# Sequence changes in a nanobody against a Bacillales transposase family protein

Target, a transposase family protein from Bacillales (possibly a single domain): MKNFEEEYNVFQDALEIPKPWYVFHNELAKEENTLHIYIEYQSGAEFSCPNCGKTGCKVHDIQDQDRTWRHLNFWQYKTILHARMPRVKCESCGKIRTVVIDWERPGAGF

Starting nanobody, numbered sequentially: QVQLQESGGGLVQAGGSLRLSCAASGSDTDFIAMGWYRQAPGKQREFVAISPDRGAYYAGSVKGRFTISRDNAKNTVYLQMNSLEPEDTAVYYCNVKSRTAQYWGQGTQVTVSA

Predicted complex (target, then binder):
Amino acid sequence: MKNFEEEYNVFQDALEIPKPWYVFHNELAKEENTLHIYIEYQSGAEFSCPNCGKTGCKVHDIQDQDRTWRHLNFWQYKTILHARMPRVKCESCGKIRTVVIDWERPGAGF
Amino acid sequence: QVQLQESGGGLVQAGGSLRLSCAASGSDTDFIAMGWYRQAPGKQREFVAISPDRGAYYAGSVKGRFTISRDNAKNTVYLQMNSLEPEDTAVYYCNVKSRTAQYWGQGTQVTVSA
């Protein structure tokens, strides 16, 4: 028996999830009529400061709990995105702030 | 190609603990996620736990009892199973994901007696 399956992650493409973010798990909960999509960012990723726009800010910490967002339905299923949000320390502003993402908005990138 | 070797299964009494291990080897071991699934007789394979680069996600039925961890230097993922119940009886499969593919182990039997 083969132990290999080619995996085409259609949700990464369809939702236009940009690097350094990636989809690593999805779960179709048919009894709840819900599609869950789980998203993470790559180790070593840097982000722009939400306040001043300085690029290359390093991750300071990450929230323990997932945040969730409602996205456009996938056919009859409600779509819920899950991700833990990092905070970055901006050297220019001297403050620690939660990163801003664009991929959580309904219809973004379609 | 990637080869997966599970170990750590066996027979345990309810309330007991087991630790599963899955070592990955081969030519492509840059995995974005490693995890565990299980299949009880007559049932579909179901999600148990998965670990991306950071963090862990669990099925509701095992949350609080099971802990997944990774040793990236050894390309090994572990599942610590505590407070085992007879309903946890299943073949446990290791799963690893790259950007383009996923791979499955042969499975290891876990049997929890009342």

All structures and binding effects described here are computed, not measured.

## Round 1: I50Y + P52K

Relative to the template (the best design so far, initially the starting nanobody), I50Y + P52K is predicted to bind far worse and is discarded. In the binder's CDR2, Ile50 rests against target Phe24 and His25, and Pro52 against target Phe24 and Glu40. The variant has no reliable pose, perhaps because the longer side chains crowd this strand surface.

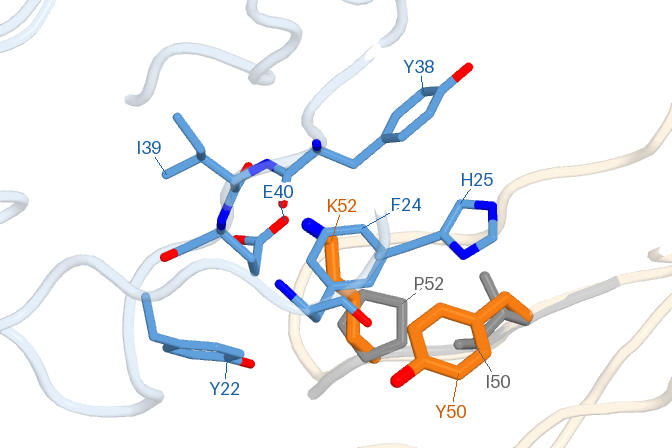
I50Y + P52K overlaid on the template pose near target Phe24, His25 and Glu40, with old side chains gray, new ones orange and target residues blue. Here and below, any dashes link polar atoms that lie close in one sampled model; a bond that most other predictions lack is treated as absent in the text.

## Round 2: I50V + P52L + Y57L

Our model suggests that I50V + P52L + Y57L greatly hinders recognition, and it is dropped. Binder Tyr57, also in CDR2, lies against target Phe24, Tyr38 and Asp66 and hydrogen-bonds to the last. All the replacements are hydrophobic, yet no dependable pose emerges, suggesting that shape also matters.

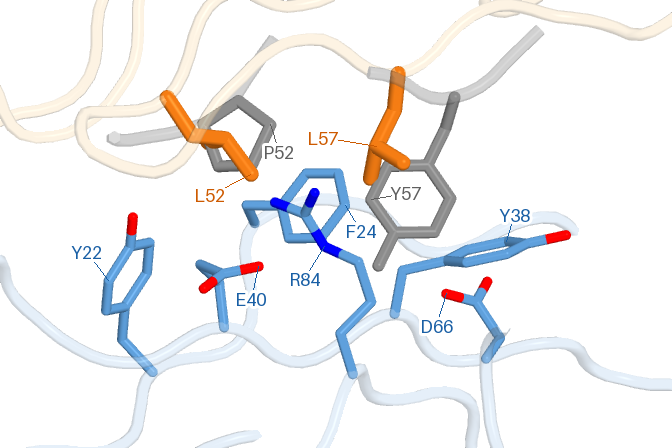
P52L and Y57L near target Phe24, Tyr38, Glu40 and Asp66.

## Round 3: P52Y + Y57F + R99P

P52Y + Y57F + R99P is predicted to leave a weaker binder and is not kept. Phe57 lacks the hydroxyl for bonding to target Asp66, Tyr52 adds bulk, and Pro99 constrains CDR3 where arginine had no stable contact. The pose is too uncertain to separate these effects.

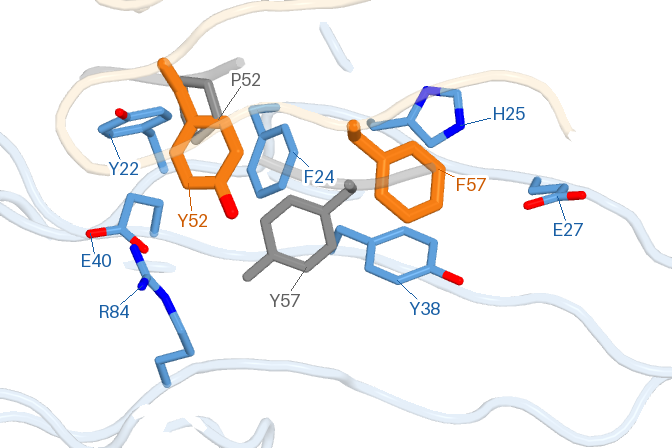
P52Y and Y57F near target Phe24, Tyr38 and Glu40.

## Round 4: D53E + Y57T

Relative to the template, D53E + Y57T is expected to bind about the same and is not adopted. In CDR2, Glu53 keeps the aspartate's hydrogen bonds to target Tyr22 and Ser43, bonds further with Ser43, and leans against Tyr22 and Gln42. Thr57 retains only target Tyr38. Gain and loss may cancel, but Tyr57 is evidently replaceable in this combination.

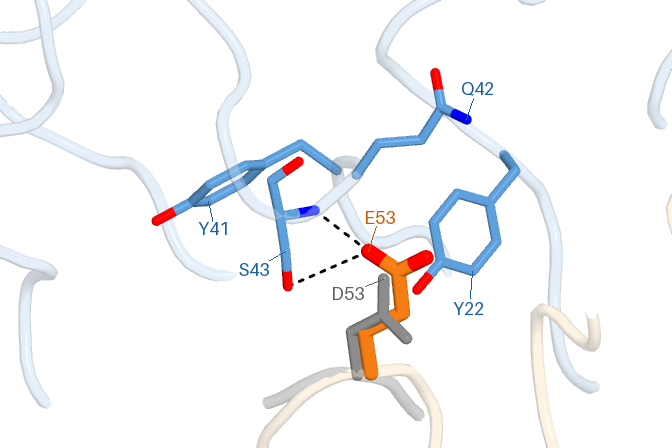
D53E beside target Tyr22, Gln42 and Ser43.

## Round 5: D53H + Q102Y

Our model suggests that D53H + Q102Y has little effect on recognition, so the template stands. The pose shifts, and His53 meets target Glu40 and bonds to the Tyr41 backbone, while binder Arg54 loses its bonds to both. In CDR3, Tyr102 only grazes target Glu5 and Phe24, giving up the glutamine's backbone pairing with Glu5.

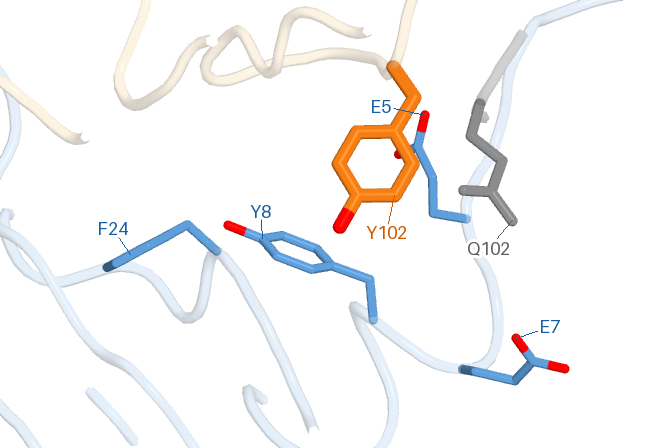
Q102Y near target Glu5, Glu7 and Phe24.

## Round 6: I32T + P52M + G55E + Y57W

I32T + P52M + G55E + Y57W is expected to leave a much weaker binder and is discarded. Thr32 offers less hydrophobic surface where CDR1 meets target Tyr22, and Glu55 replaces a CDR2 glycine that skims target Arg84. Positions 52 and 57 both grow beside target Phe24. Without a credible pose, the cause remains open.

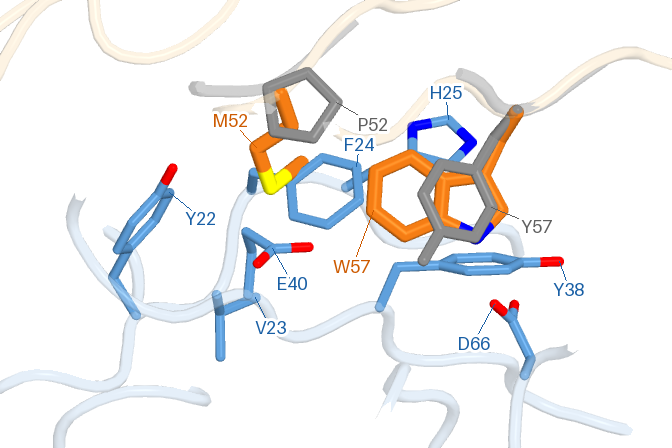
P52M and Y57W overlaid on the template pose near target Phe24, Tyr38 and Asp66.

## Round 7: I50M + R54M + Y57E + Q102N

Relative to the template, I50M + R54M + Y57E + Q102N is predicted to bind far worse and is dropped. Met54 cannot reproduce the arginine's salt bridge to target Glu40, and Glu57 would bring negative charge toward target Asp66. Either could contribute, as could the other changes, but no pose is well defined.

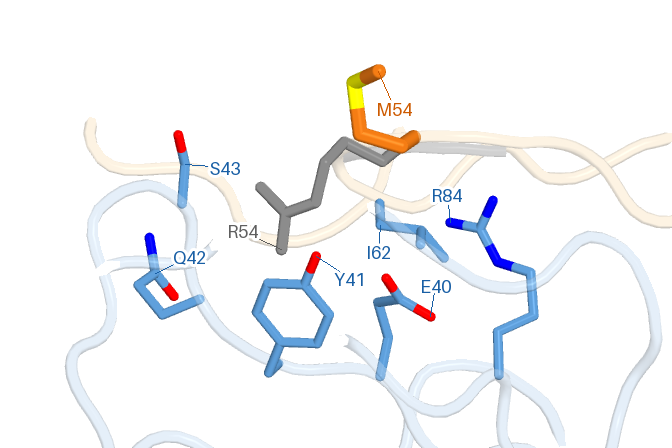
R54M near target Glu40, Tyr41, Ser43 and Arg84.

## Round 8: I32Y + I50Y + D53Y + T100H

Our model suggests that I32Y + I50Y + D53Y + T100H severely hinders recognition, and it is not kept. The tyrosines enlarge residues already touching target Tyr22, Phe24 or His25, while His100 replaces a CDR3 threonine paired with the target Glu7 backbone. Crowding is plausible, though no trustworthy pose confirms it.

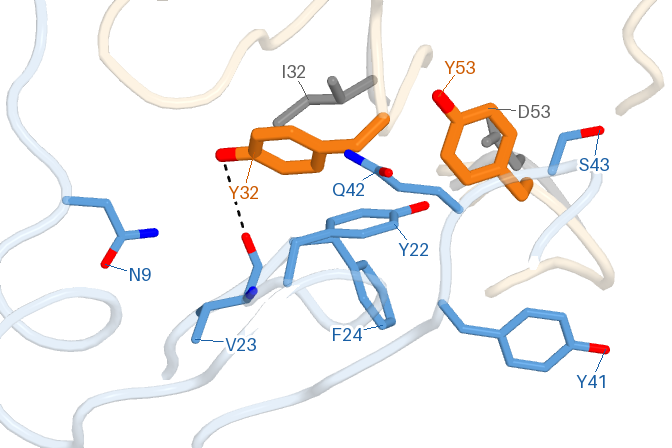
I32Y and D53Y near target Tyr22, Phe24 and Ser43.

## Round 9: D53R + R99Y + A101G + Q102R

D53R + R99Y + A101G + Q102R is predicted to leave a stronger binder and becomes the template. In a shifted pose, Arg53 takes over the target Glu40 salt bridge and Tyr41 backbone bond from binder Arg54, which now touches target Ile62. Tyr99 settles against target Tyr22 and Gln42, which Arg99 did not engage.

Arg102 preserves backbone pairing with target Glu5, adding a salt bridge to Glu7 and a bond to the Phe24 backbone. Gly101, like the alanine, only brushes the target's N-terminal segment. The arginines appear to suit these acidic patches, although no change is tested alone.

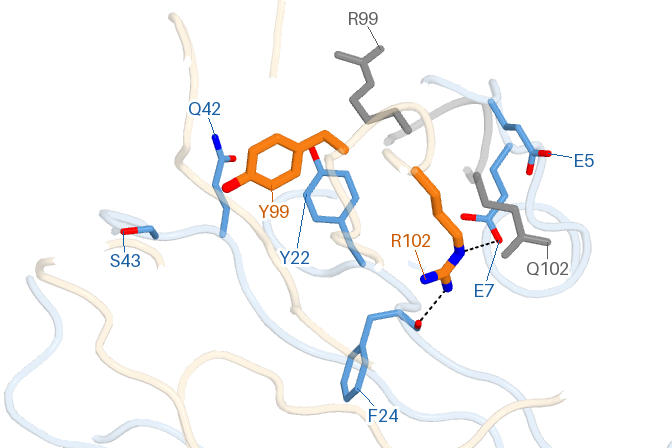
R99Y and Q102R near target Glu5, Glu7, Tyr22 and Gln42.

## Round 10: R54H + S98G

Relative to the template, R54H + S98G is predicted to bind better and is carried forward. His54 keeps the arginine's contact with target Ile62, while Gly98 in CDR3 loses a marginal contact with target Phe4. These contacts do not explain the gain, though less positive charge near target Arg84 might help.

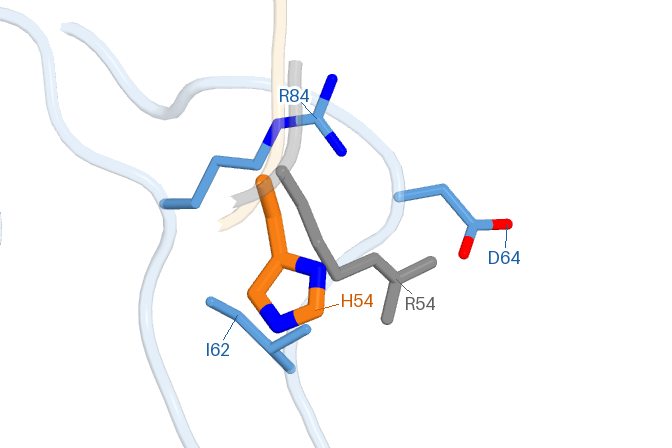
R54H near target Ile62, Asp64 and Arg84.

## Round 11: I32F + T100D

Our model suggests that I32F + T100D hinders recognition, and it is dropped. Phe32 keeps target Tyr22 but trades Phe24 and Glu40 for Gln42, and binder Arg102 loses its bond to target Phe24. Asp100 maintains backbone pairing with target Glu7, but its charge may be unwelcome beside that acidic stretch.

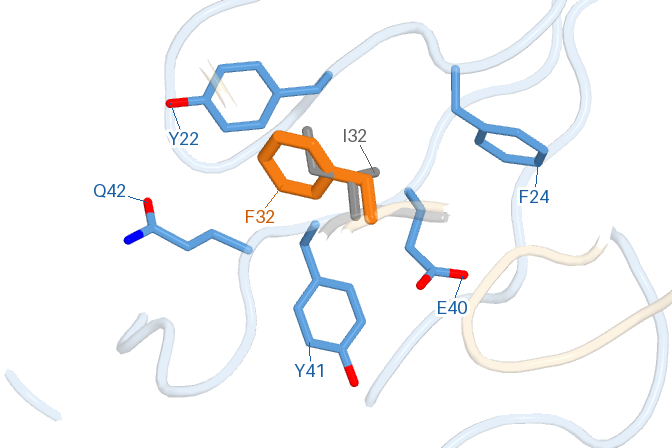
I32F among target Tyr22, Phe24, Glu40 and Gln42.

## Round 12: I50L + G55L + Y99K + G101L

I50L + G55L + Y99K + G101L is expected to leave a far weaker binder and is discarded. Lys99 removes the ring lying against target Tyr22 and Gln42, Leu50 alters the branching beside target Phe24, and the other leucines replace glycines close to the target. No convincing pose shows which matters most.

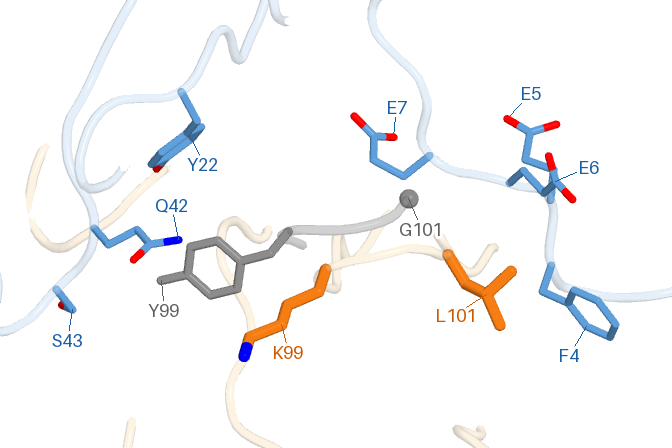
Y99K and G101L near target Phe4, Glu7, Tyr22 and Gln42.

## Round 13: I50S + Y57N + K97L + G101I

Relative to the template, I50S + Y57N + K97L + G101I is expected to bind far worse and is not kept. Ser50 and Asn57 offer less hydrophobic cover for target Phe24, Leu97 in CDR3 cannot form the lysine's salt bridge to target Glu7, and Ile101 adds bulk. The pose is unresolved, so these explanations are tentative.

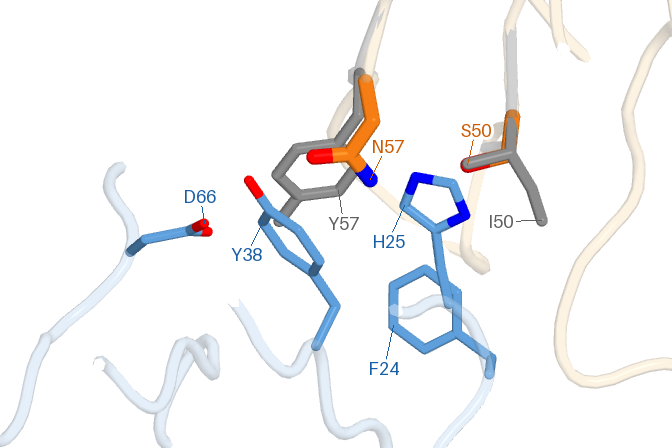
I50S and Y57N overlaid on the template pose near target Phe24, His25, Tyr38 and Asp66.

## Round 14: T29F + F31G + I32F

Our model suggests that T29F + F31G + I32F enhances recognition, making it the new template. In CDR1, Gly31 pairs with the target Ser43 backbone where phenylalanine had no lasting contact, and position 29 stays off the target. Binder Ala33 gains backbone bonds to target Tyr22 and Glu40, and framework Arg45 forms a salt bridge with target Glu5, although binder Lys97 loses its bridge to Glu7.

Phe32 contacts target Tyr22 and Gln42, as in round 11. The opposite outcome suggests that its value depends on the accompanying changes, with Gly31 perhaps letting the loop approach more closely.

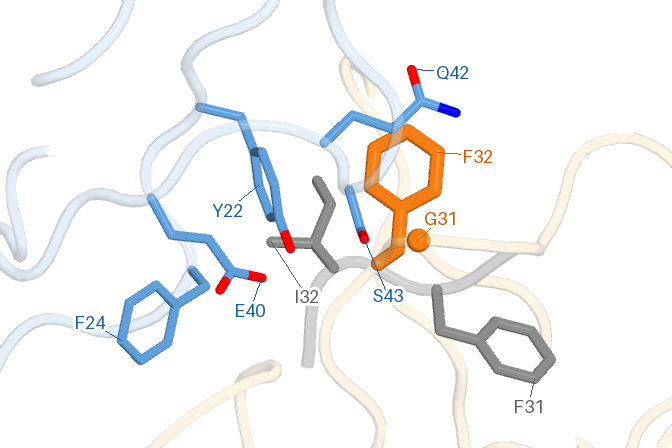
F31G and I32F near target Tyr22, Gln42 and Ser43.

## Round 15: G31A + P52R + Y99N

G31A + P52R + Y99N is predicted to leave a much weaker binder and is dropped. In the template, Tyr99 spans target Lys19, Pro20, Tyr22 and Gln42, whereas Asn99 merely grazes Gln42. Ala31 loses the pairing with target Ser43, and binder Phe32 loses its contacts. Arg52 bonds to target Tyr22 and forms a salt bridge with Glu40, apparently too little to compensate.

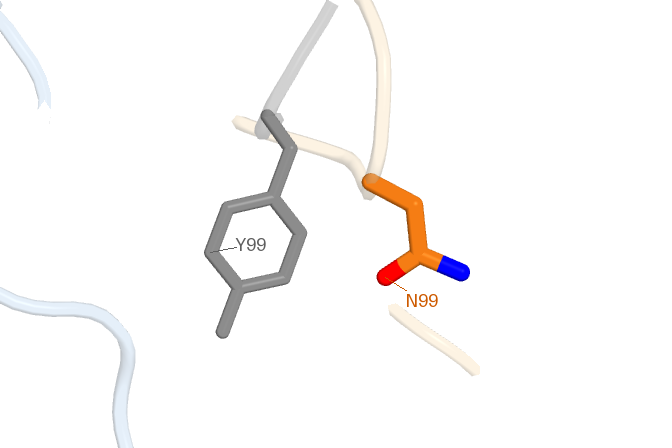
Y99N with the old binder overlaid on the new pose, where no target residue is near enough to be drawn.

## Round 16: P52M + Y57V + T100N + G101Y

Relative to the template, P52M + Y57V + T100N + G101Y is predicted to bind far worse and is discarded. Met52 still touches target Phe24, Asn100 adds a bond to target Gln12, and Tyr101 meets target Phe4. However, Val57 retains only target Tyr38, and binder Gly31 and Phe32 lose their earlier pairing and packing. Thr57 shrank similarly in round 4 without a net penalty, so the CDR1 disturbance may matter more.

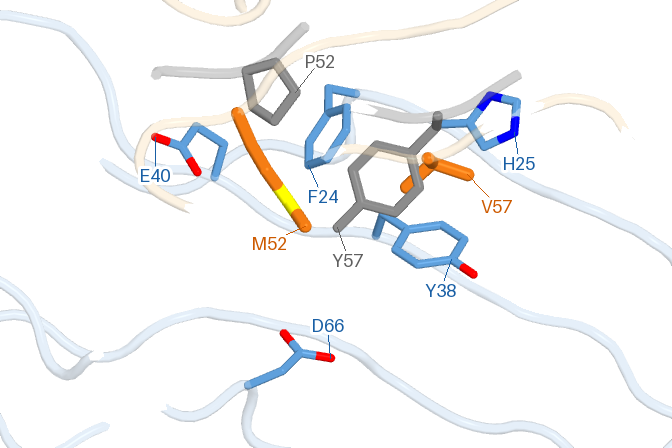
P52M and Y57V near target Phe24, His25, Tyr38 and Asp66.

## Round 17: Y99N + R102P + Y103K

Our model suggests that Y99N + R102P + Y103K hinders recognition, so the template stands. The pose shifts, and Asn99 only skims target Lys19 and Gln42. Pro102, lacking both charge and a backbone NH, loses the target Glu7 salt bridge and Glu5 pairing. Lys103 gives up the tyrosine's CDR3 contact with target Phe4.

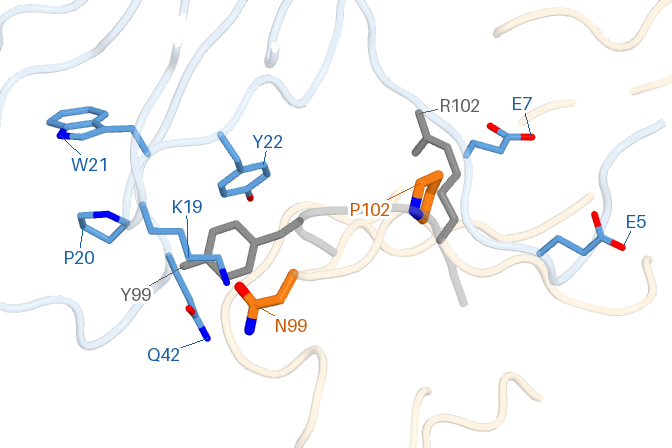
Y99N and R102P near target Glu5, Glu7, Lys19 and Gln42.

## The resulting design

The best design comes from round 14 and carries T29F + F31G + I32F + D53R + R54H + S98G + R99Y + A101G + Q102R. It is predicted to bind far better than the starting nanobody, with a confidently modelled interface.

Final sequence: QVQLQESGGGLVQAGGSLRLSCAASGSDFDGFAMGWYRQAPGKQREFVAISPRHGAYYAGSVKGRFTISRDNAKNTVYLQMNSLEPEDTAVYYCNVKGYTGRYWGQGTQVTVSA

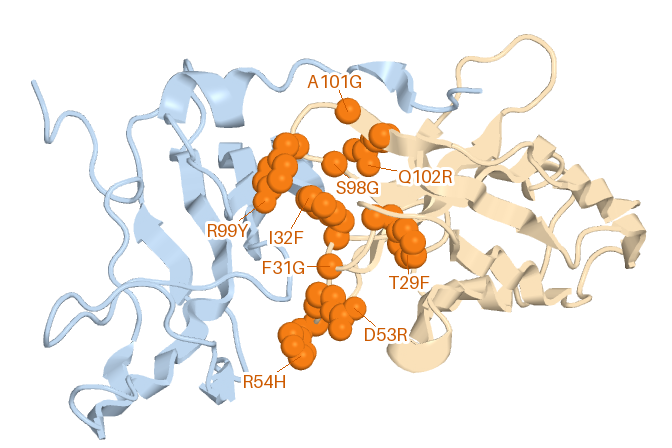
The final complex, with the target pale blue, the binder pale orange and side chains that differ from the start as orange spheres.

## What the predictions favor

On the strand surface around target Phe24 and His25, the predictions favor compact, hydrophobic Ile50 and Pro52 in the binder. Every variant replacing either fares worse, though always alongside other changes. Binder Tyr57 extends this patch and bonds to target Asp66, but threonine is tolerated together with Glu53.

Around target Tyr22, Gln42 and Ser43, the favored binder has aromatic Tyr99 and the combination of Gly31 with Phe32. Position 53 accepts several polar side chains, with arginine in the best design, next to His54 against target Ile62 and Arg84.

Along target Asn3 to Glu7, binder residues 100, 102 and 104 pair through their backbones. Binder Arg45 and Arg102 complement the glutamates, Tyr103 covers target Phe4, and position 101 stays small.

The predictions argue against bulk at binder positions 50, 52 and 101, loss of the ring at 99, proline at 102 and, more tentatively, negative charge at 100. Because every round combines changes, each of these preferences remains an inference.